A nanobody against an actinomycete pyridoxamine 5'-phosphate oxidase domain protein

The surface covered by the binder comprised one face of a helix, several strands and nearby loops, with hydrophobic side chains lying among charged ones. It belonged to a pyridoxamine 5'-phosphate oxidase N-terminal domain-containing protein from Actinomycetes, and the binder was a 120-residue nanobody.

Target sequence: MSRHGLDWDDPRLDGFWSQRRYATVTTLRRDGRPHTVPVAPVVDRTGRRVLILAAGSSQKVRNVEAAGGEARVTVCEIDGRHWVTVEGRAHVVRDPAVVADAERRYAERFRQPRVNPERVIVVVDVDRLLGTLGER

Starting nanobody: EVQLVESGGGLVQPGGSLRLSCAASGFSIIFVNMAWFRQAPGKEREFVAESRSFGGTNYGASVVGRFTMSRDDSKNTVYLQMNSLRAEDTAVYYCAAGYRSGGRSIFKYWGQGTLVTVSS

Predicted starting complex, target first:
Amino acid sequence: MSRHGLDWDDPRLDGFWSQRRYATVTTLRRDGRPHTVPVAPVVDRTGRRVLILAAGSSQKVRNVEAAGGEARVTVCEIDGRHWVTVEGRAHVVRDPAVVADAERRYAERFRQPRVNPERVIVVVDVDRLLGTLGER
Amino acid sequence: EVQLVESGGGLVQPGGSLRLSCAASGFSIIFVNMAWFRQAPGKEREFVAESRSFGGTNYGASVVGRFTMSRDDSKNTVYLQMNSLRAEDTAVYYCAAGYRSGGRSIFKYWGQGTLVTVSS
């Protein structure tokens, strides 16, 4: 039970997730040690998922794949005293059509991503939202 | 605005086939779990099929082997191909969209339904 639980229907999330902003993702290595790196997340509210563009050879991808589709991850996005953390389970999607759609969504929130032929998508199935978004 | 609009219902003889469509707007189906449910008059709503994004397709016991659910991401549409129809398949068919949480499928968005009548 958390004092910082957020409802997916909170209207302040529209503004928060439409603004261009980096987050951190934390994944777990095989030995349980955390690995935290910056990412540019894209949120699919209808599916309650977070999409992370990543190189297929990256440590975060290796961590997620090593956990067999049940990788525990967190994604924390901060804007001053406001923040949203996603807690969920992640897997990797390599299907080029899915990668292309995620790249288009990335370009809508950020800018056109660099060409990267090894790009994959880390897909986070969100279990919980936490955070503080200030006064409504 | 999330909207789901079913179409393709109608009157069909036993043993016949129909294909239902569900057009989604206001969201992309690519990262969303999609499903079909049905409700016959006087009965509880019944699970028919689910297509999980990046997962398999699951069917209700009463329709497995006869119905096939599919997606066309480019048209943002899901389909239900219904073969070997029986009188018991008569129902209003609903399209639903949602996600998984805690190992369960949760469907938050629903269409208005399309009527399928199977009779001689």

Residues are numbered sequentially along each chain, not by an antibody scheme. All structures and binding effects came from computation rather than measurement. Each trial altered the nanobody's binding loops (CDR1 to CDR3) in the parent sequence, meaning the best design up to that point.

1. Ile30His and Phe54Val replaced a CDR1 residue lying against target Val98 and Asp101, and a CDR2 ring nestled among target His91, Val93, Val98 and Val123. Against the parent sequence, the pair was predicted to make a far poorer binder. No reliable bound arrangement emerged. Lost hydrophobic contact was a plausible cause, though neither replacement could be blamed individually.

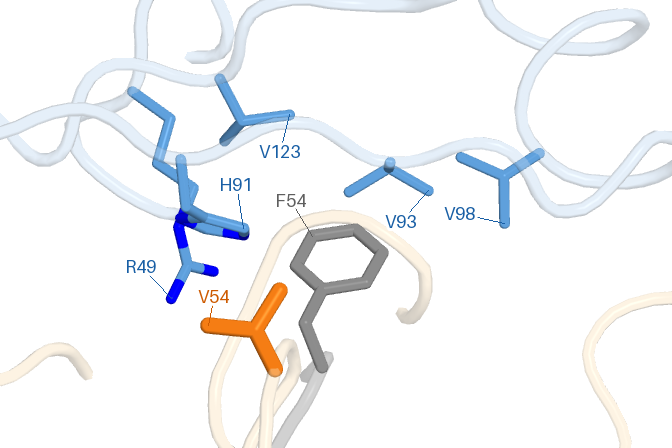
Phe54Val overlaid on the parent's pose near target His91, Val93, Val98 and Val123, with the old side chain gray, the new one orange and target residues blue. In every panel, a dashed line is a polar contact in that particular model; a bond that most other predictions lack is treated as absent in the text.

2. Ser28Gln changed a CDR1 residue that grazed target Asp44, Asp101 and Arg105, while Tyr109Met removed a CDR3 ring resting on target Thr46. The short version: much worse predicted binding. The new contacts were uncertain. Glutamine may have needed more room, or flexible methionine may have been a poor substitute for a flat ring.

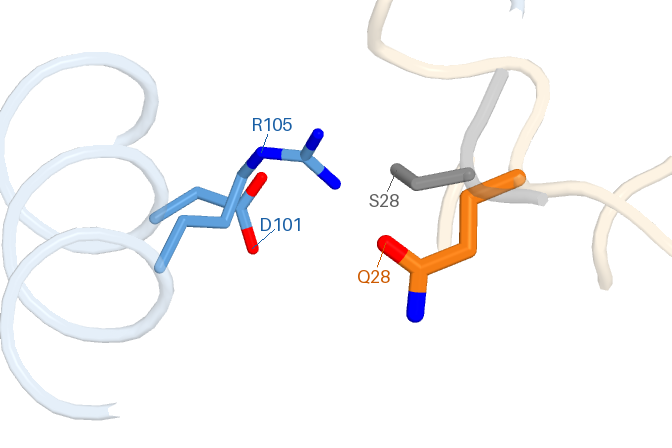
Ser28Gln beside target Asp101 and Arg105.

3. Lys108Tyr replaced a CDR3 lysine that formed a salt bridge with target Asp9 while sitting near the like charge of target Arg48. Relative to the parent sequence, predicted binding deteriorated sharply, and the nanobody could not be placed with confidence. The attraction to Asp9 probably mattered more than any repulsion from Arg48.

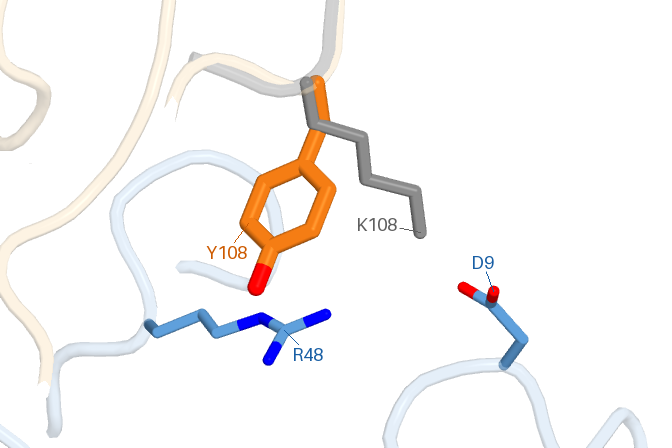
Lys108Tyr overlaid on the parent's pose near target Asp9 and Arg48.

4. Tyr99Gln altered a CDR3 tyrosine that lay against target Gly47 and Arg48 and hydrogen-bonded to the latter. It was predicted to impair binding severely, and no dependable complex resulted. Glutamine can form hydrogen bonds, but it lacks the broad aromatic face that seemed to suit this spot, where glycine leaves the target's backbone accessible.

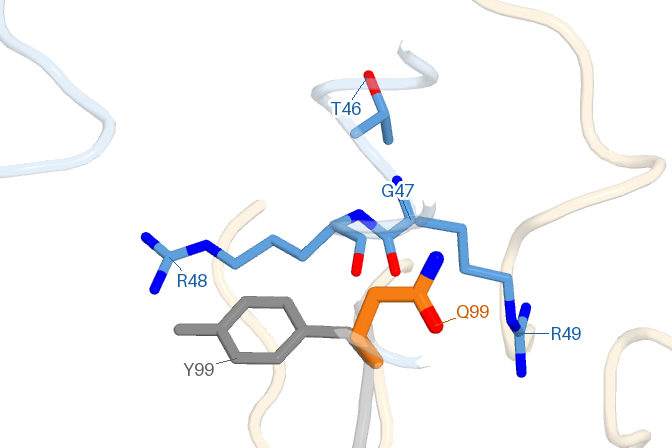
Tyr99Gln overlaid on the parent's pose near target Gly47 and Arg48.

5. Tyr99Lys exchanged the same ring, on target Gly47 and Arg48, for a flexible, positively charged chain. Modelled against the target, the variant showed a large loss in affinity. Its contacts were unresolved. Repulsion from Arg48 was possible, but neutral glutamine had also fared badly, so losing the tyrosine was the simpler explanation.

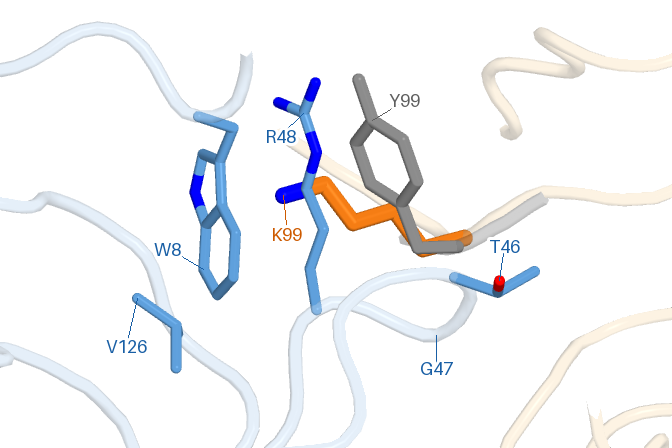
Tyr99Lys overlaid on the parent's pose near target Trp8, Gly47 and Arg48.

6. Ser53Arg replaced a CDR2 serine hydrogen-bonded to target Arg49, and Tyr99Ile again removed the ring from target Gly47 and Arg48. Together they were predicted to leave a much poorer binder than the parent sequence, with no settled position on the target. Bringing two arginines together may have compounded the loss of the tyrosine.

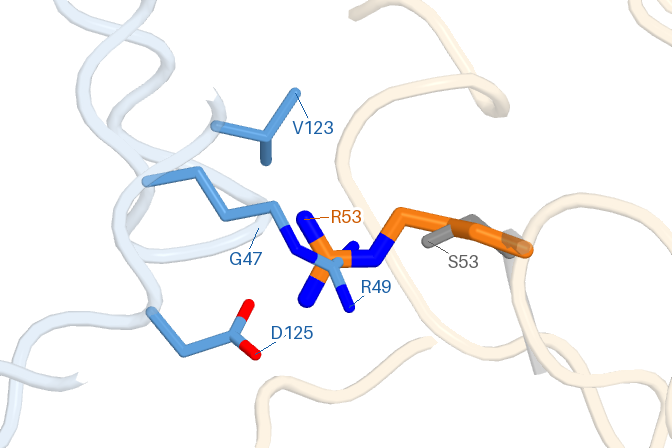
Ser53Arg overlaid on the parent's pose near target Arg49, Val123 and Asp125.

7. Phe27Gln and Val32Arg changed two CDR1 residues that both leaned on target Thr46. In short, binding was expected to be far worse. No trustworthy geometry was available, but both replacements put polar groups where nonpolar ones had met the threonine, and either could have spoiled that fit.

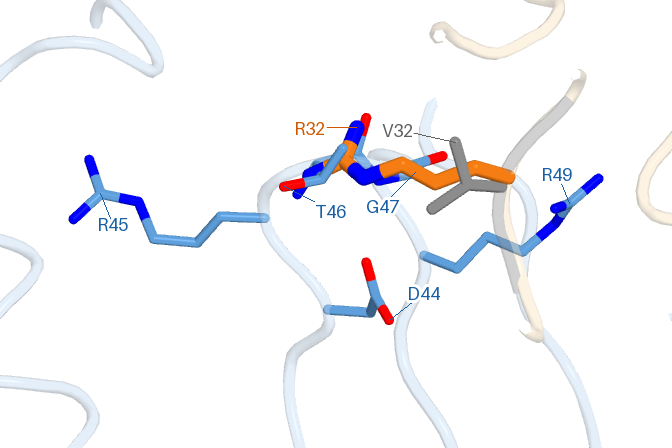
Val32Arg overlaid on the parent's pose near target Asp44, Thr46 and Arg49.

8. Phe54Leu and Tyr109Arg removed two rings, the first touching target His91, Val93, Val98 and Val123, the second target Thr46. Compared with the parent sequence, computed binding fell steeply, and the bound orientation was uncertain. Leucine may have covered the hydrophobic patch less fully, or arginine may have been ill suited beside the threonine.

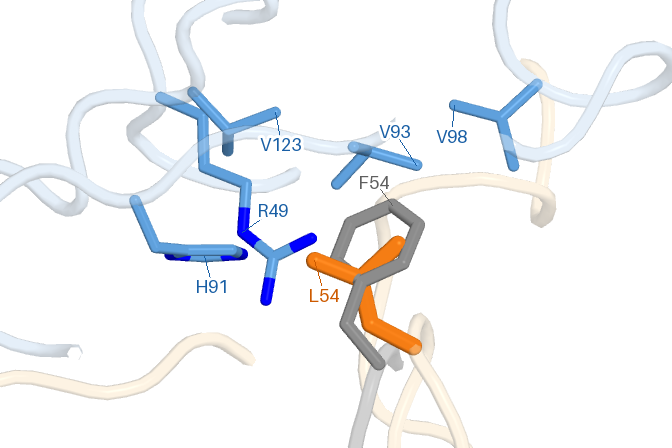
Phe54Leu among target His91, Val93, Val98 and Val123.

9. Ile29Thr and Ile30Arg changed CDR1 neighbours, the first without steady target contact and the second resting on helix residues Val98 and Asp101 of the target. The pair was predicted to improve binding and was carried forward. Arg30 kept both contacts and added a salt bridge to Asp101. Binder Phe31 traded contact with target Arg105 for Asp101, and binder Phe54 lost touch with target Val123. Arginine's hydrocarbon stem and charged tip plausibly suited this partly hydrophobic, partly acidic surface, although the two replacements were not tested separately.

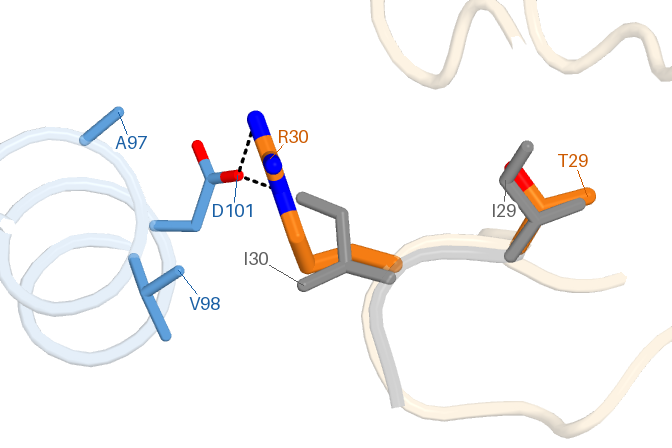
Ile30Arg and Ile29Thr near target Ala97, Val98 and Asp101.

10. Arg30Val replaced the arginine paired with target Asp101, while Ser101Ala changed a CDR3 serine that brushed target Val126 and Asp127. Assessed against the target, this variant showed a predicted loss in affinity. Val30 still touched target Val98 and Asp101, but without the salt bridge. Binder Phe31 moved off target Asp101 and Ala102 and back onto Arg105, and binder Phe54 lost contact with target Arg49. This supported a role for the charge pair, though the alanine may also have contributed.

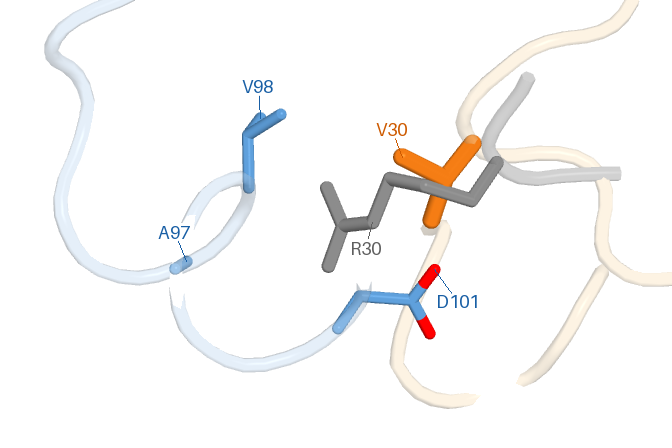
Arg30Val beside target Ala97, Val98 and Asp101.

11. Phe27Tyr added a hydroxyl to the ring on target Thr46, and Tyr99Asp replaced the ring on target Gly47 and Arg48. The result was expected to be a far poorer binder than the parent sequence. No contacts could be assigned reliably. Any attraction between aspartate and Arg48 apparently did not make up for the missing ring, the added hydroxyl, or both.

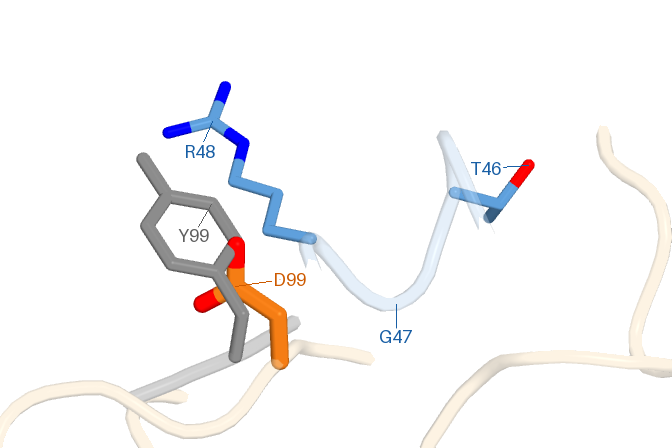
Tyr99Asp beside target Thr46, Gly47 and Arg48.

12. Phe31Thr shrank a CDR1 residue that touched target Asp44, Leu51, Val98, Asp101 and Ala102 and made a backbone hydrogen bond to Arg49. Tyr99Lys accompanied it, removing the ring from target Gly47 and Arg48. The brief verdict: much worse predicted binding, with no convincing complex. Because Tyr99Lys alone had been very damaging, the trial revealed little about threonine.

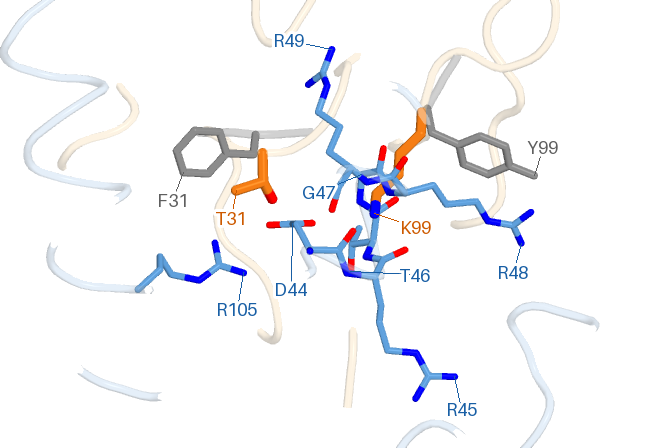
Phe31Thr and Tyr99Lys overlaid on the parent's pose near target Asp44, Gly47, Arg48 and Arg49.

13. Ser101Pro changed the CDR3 serine that only skimmed target Val126 and Asp127. Relative to the parent sequence, modelled binding deteriorated greatly, leaving the nanobody's placement in doubt. Such faint contacts did not explain the result. Proline restricts the backbone, and this parent's loop may have accommodated it poorly.

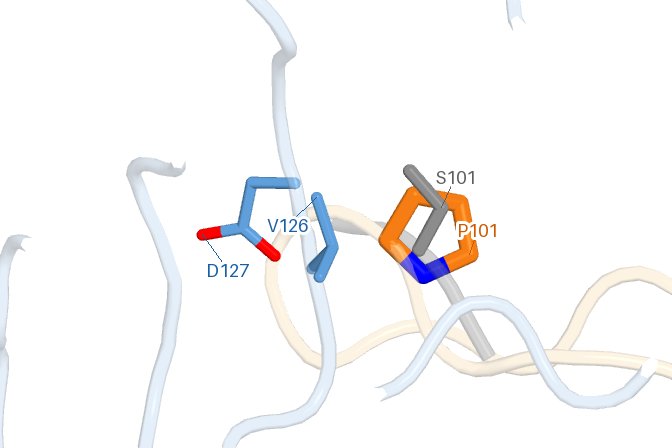
Ser101Pro beside target Val126 and Asp127.

14. Phe31Trp enlarged the ring set among target Asp44, Leu51, Val98, Asp101 and Ala102. It was expected to strengthen binding, and it joined the parent sequence. Trp31 retained all those partners and the backbone hydrogen bond to target Arg49. Elsewhere, binder Phe54 regained target Val123, while binder Gly102 lost a backbone hydrogen bond to target Asp127. The larger ring presumably filled the space between helix and strands more completely.

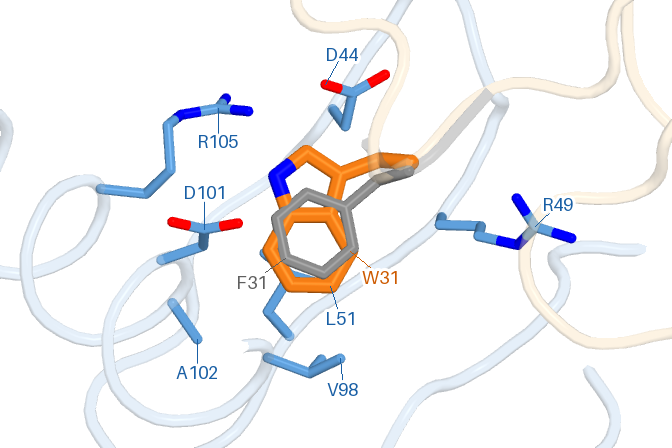
Phe31Trp among target Asp44, Arg49, Leu51, Val98, Asp101 and Ala102.

15. Val32Phe enlarged a residue touching target Thr46, and Ser53Ile replaced the serine hydrogen-bonded to target Arg49. Computed against the target, the variant suffered a large loss in affinity and had no well-defined binding mode. Isoleucine's side chain cannot form hydrogen bonds, and either bulkier residue might have crowded the interface.

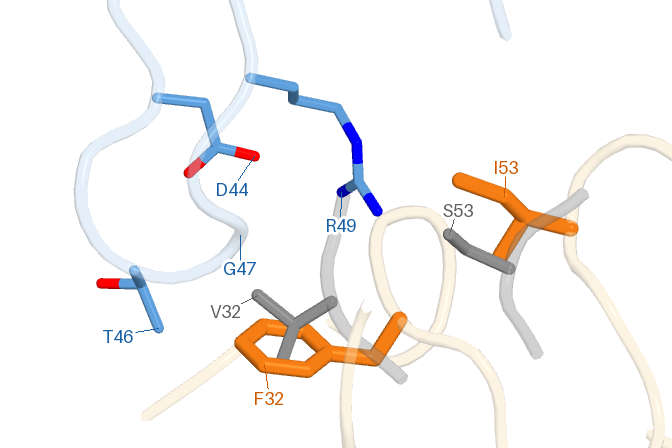
Val32Phe and Ser53Ile overlaid on the parent's pose near target Thr46 and Arg49.

16. Ser101Pro and Gly102Glu changed adjacent CDR3 residues, neither of which had steady target contact in the current parent sequence. They were predicted to make a better binder, and both were kept. Pro101 lightly brushed target Arg89, Val126 and Asp127, while Glu102 lay against Asp127 and made a backbone hydrogen bond to it. Binder Arg100 gained a backbone hydrogen bond to target Arg89, and binder Val32 reached target Gly47. Since glutamate and aspartate are both negative, loop shape was a likelier explanation than attraction between them. Proline's different fate from trial 13 may have reflected its new neighbour, the intervening Phe31Trp, or both.

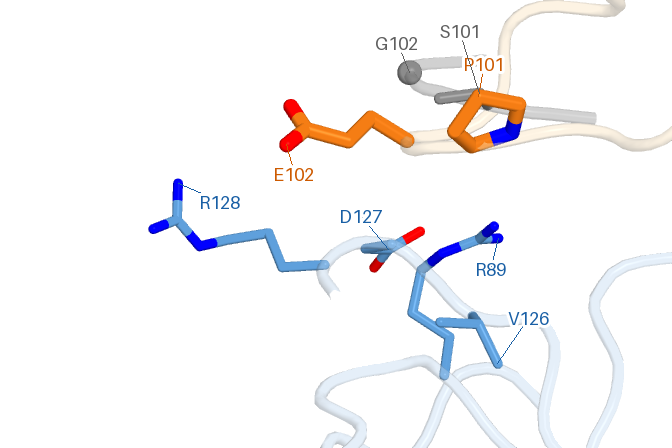
Gly102Glu and Ser101Pro near target Arg89, Val126, Asp127 and Arg128.

17. Asn33Leu replaced a CDR1 asparagine hydrogen-bonded to target Arg49. The short version: worse predicted binding. Leu33 made no steady target contact, and binder Arg30 no longer lay closely against target Asp101. Leucine is similar in size to asparagine, so the missing polar amide probably accounted for the loss.

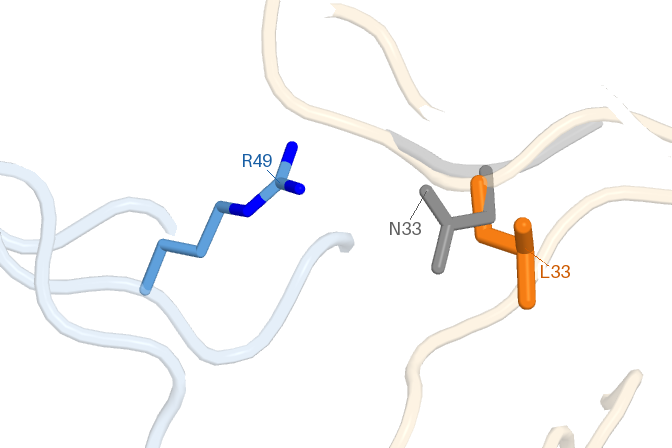
Asn33Leu beside target Arg49.

The best design came from trial 16 and carried Ile29Thr, Ile30Arg, Phe31Trp, Ser101Pro and Gly102Glu. It was predicted to bind far better than the starting nanobody, and its interface was modelled with confidence.

Final sequence: EVQLVESGGGLVQPGGSLRLSCAASGFSTRWVNMAWFRQAPGKEREFVAESRSFGGTNYGASVVGRFTMSRDDSKNTVYLQMNSLRAEDTAVYYCAAGYRPEGRSIFKYWGQGTLVTVSS

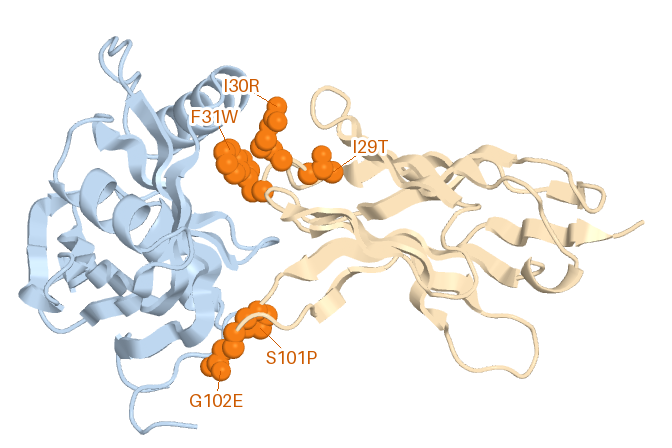
The whole final complex, with the target pale blue, the binder pale orange and side chains that differ from the start shown as orange spheres.

The predictions favored aromatic binder residues at the core of the interface: tryptophan at 31 between the target's helix and strands, and tyrosine at 99 over target Gly47 and Arg48. Binder Phe54 on the valine-rich patch, and Phe27, Val32 and Tyr109 around target Thr46, also seemed worth keeping, although they were changed only in paired replacements.

Around that core, the predictions favored positive binder side chains at 30 and 108, facing target Asp101 and Asp9, and small hydrogen-bonding ones at 33 and probably 53, facing target Arg49. In CDR3 they favored Pro101 together with Glu102, in a loop making backbone hydrogen bonds to target Arg89 and Asp127. They argued against trading interface rings for nonaromatic side chains, removing salt bridges, giving target Arg49 nonpolar or positive neighbours in place of its hydrogen-bond partners, and introducing the proline on its own.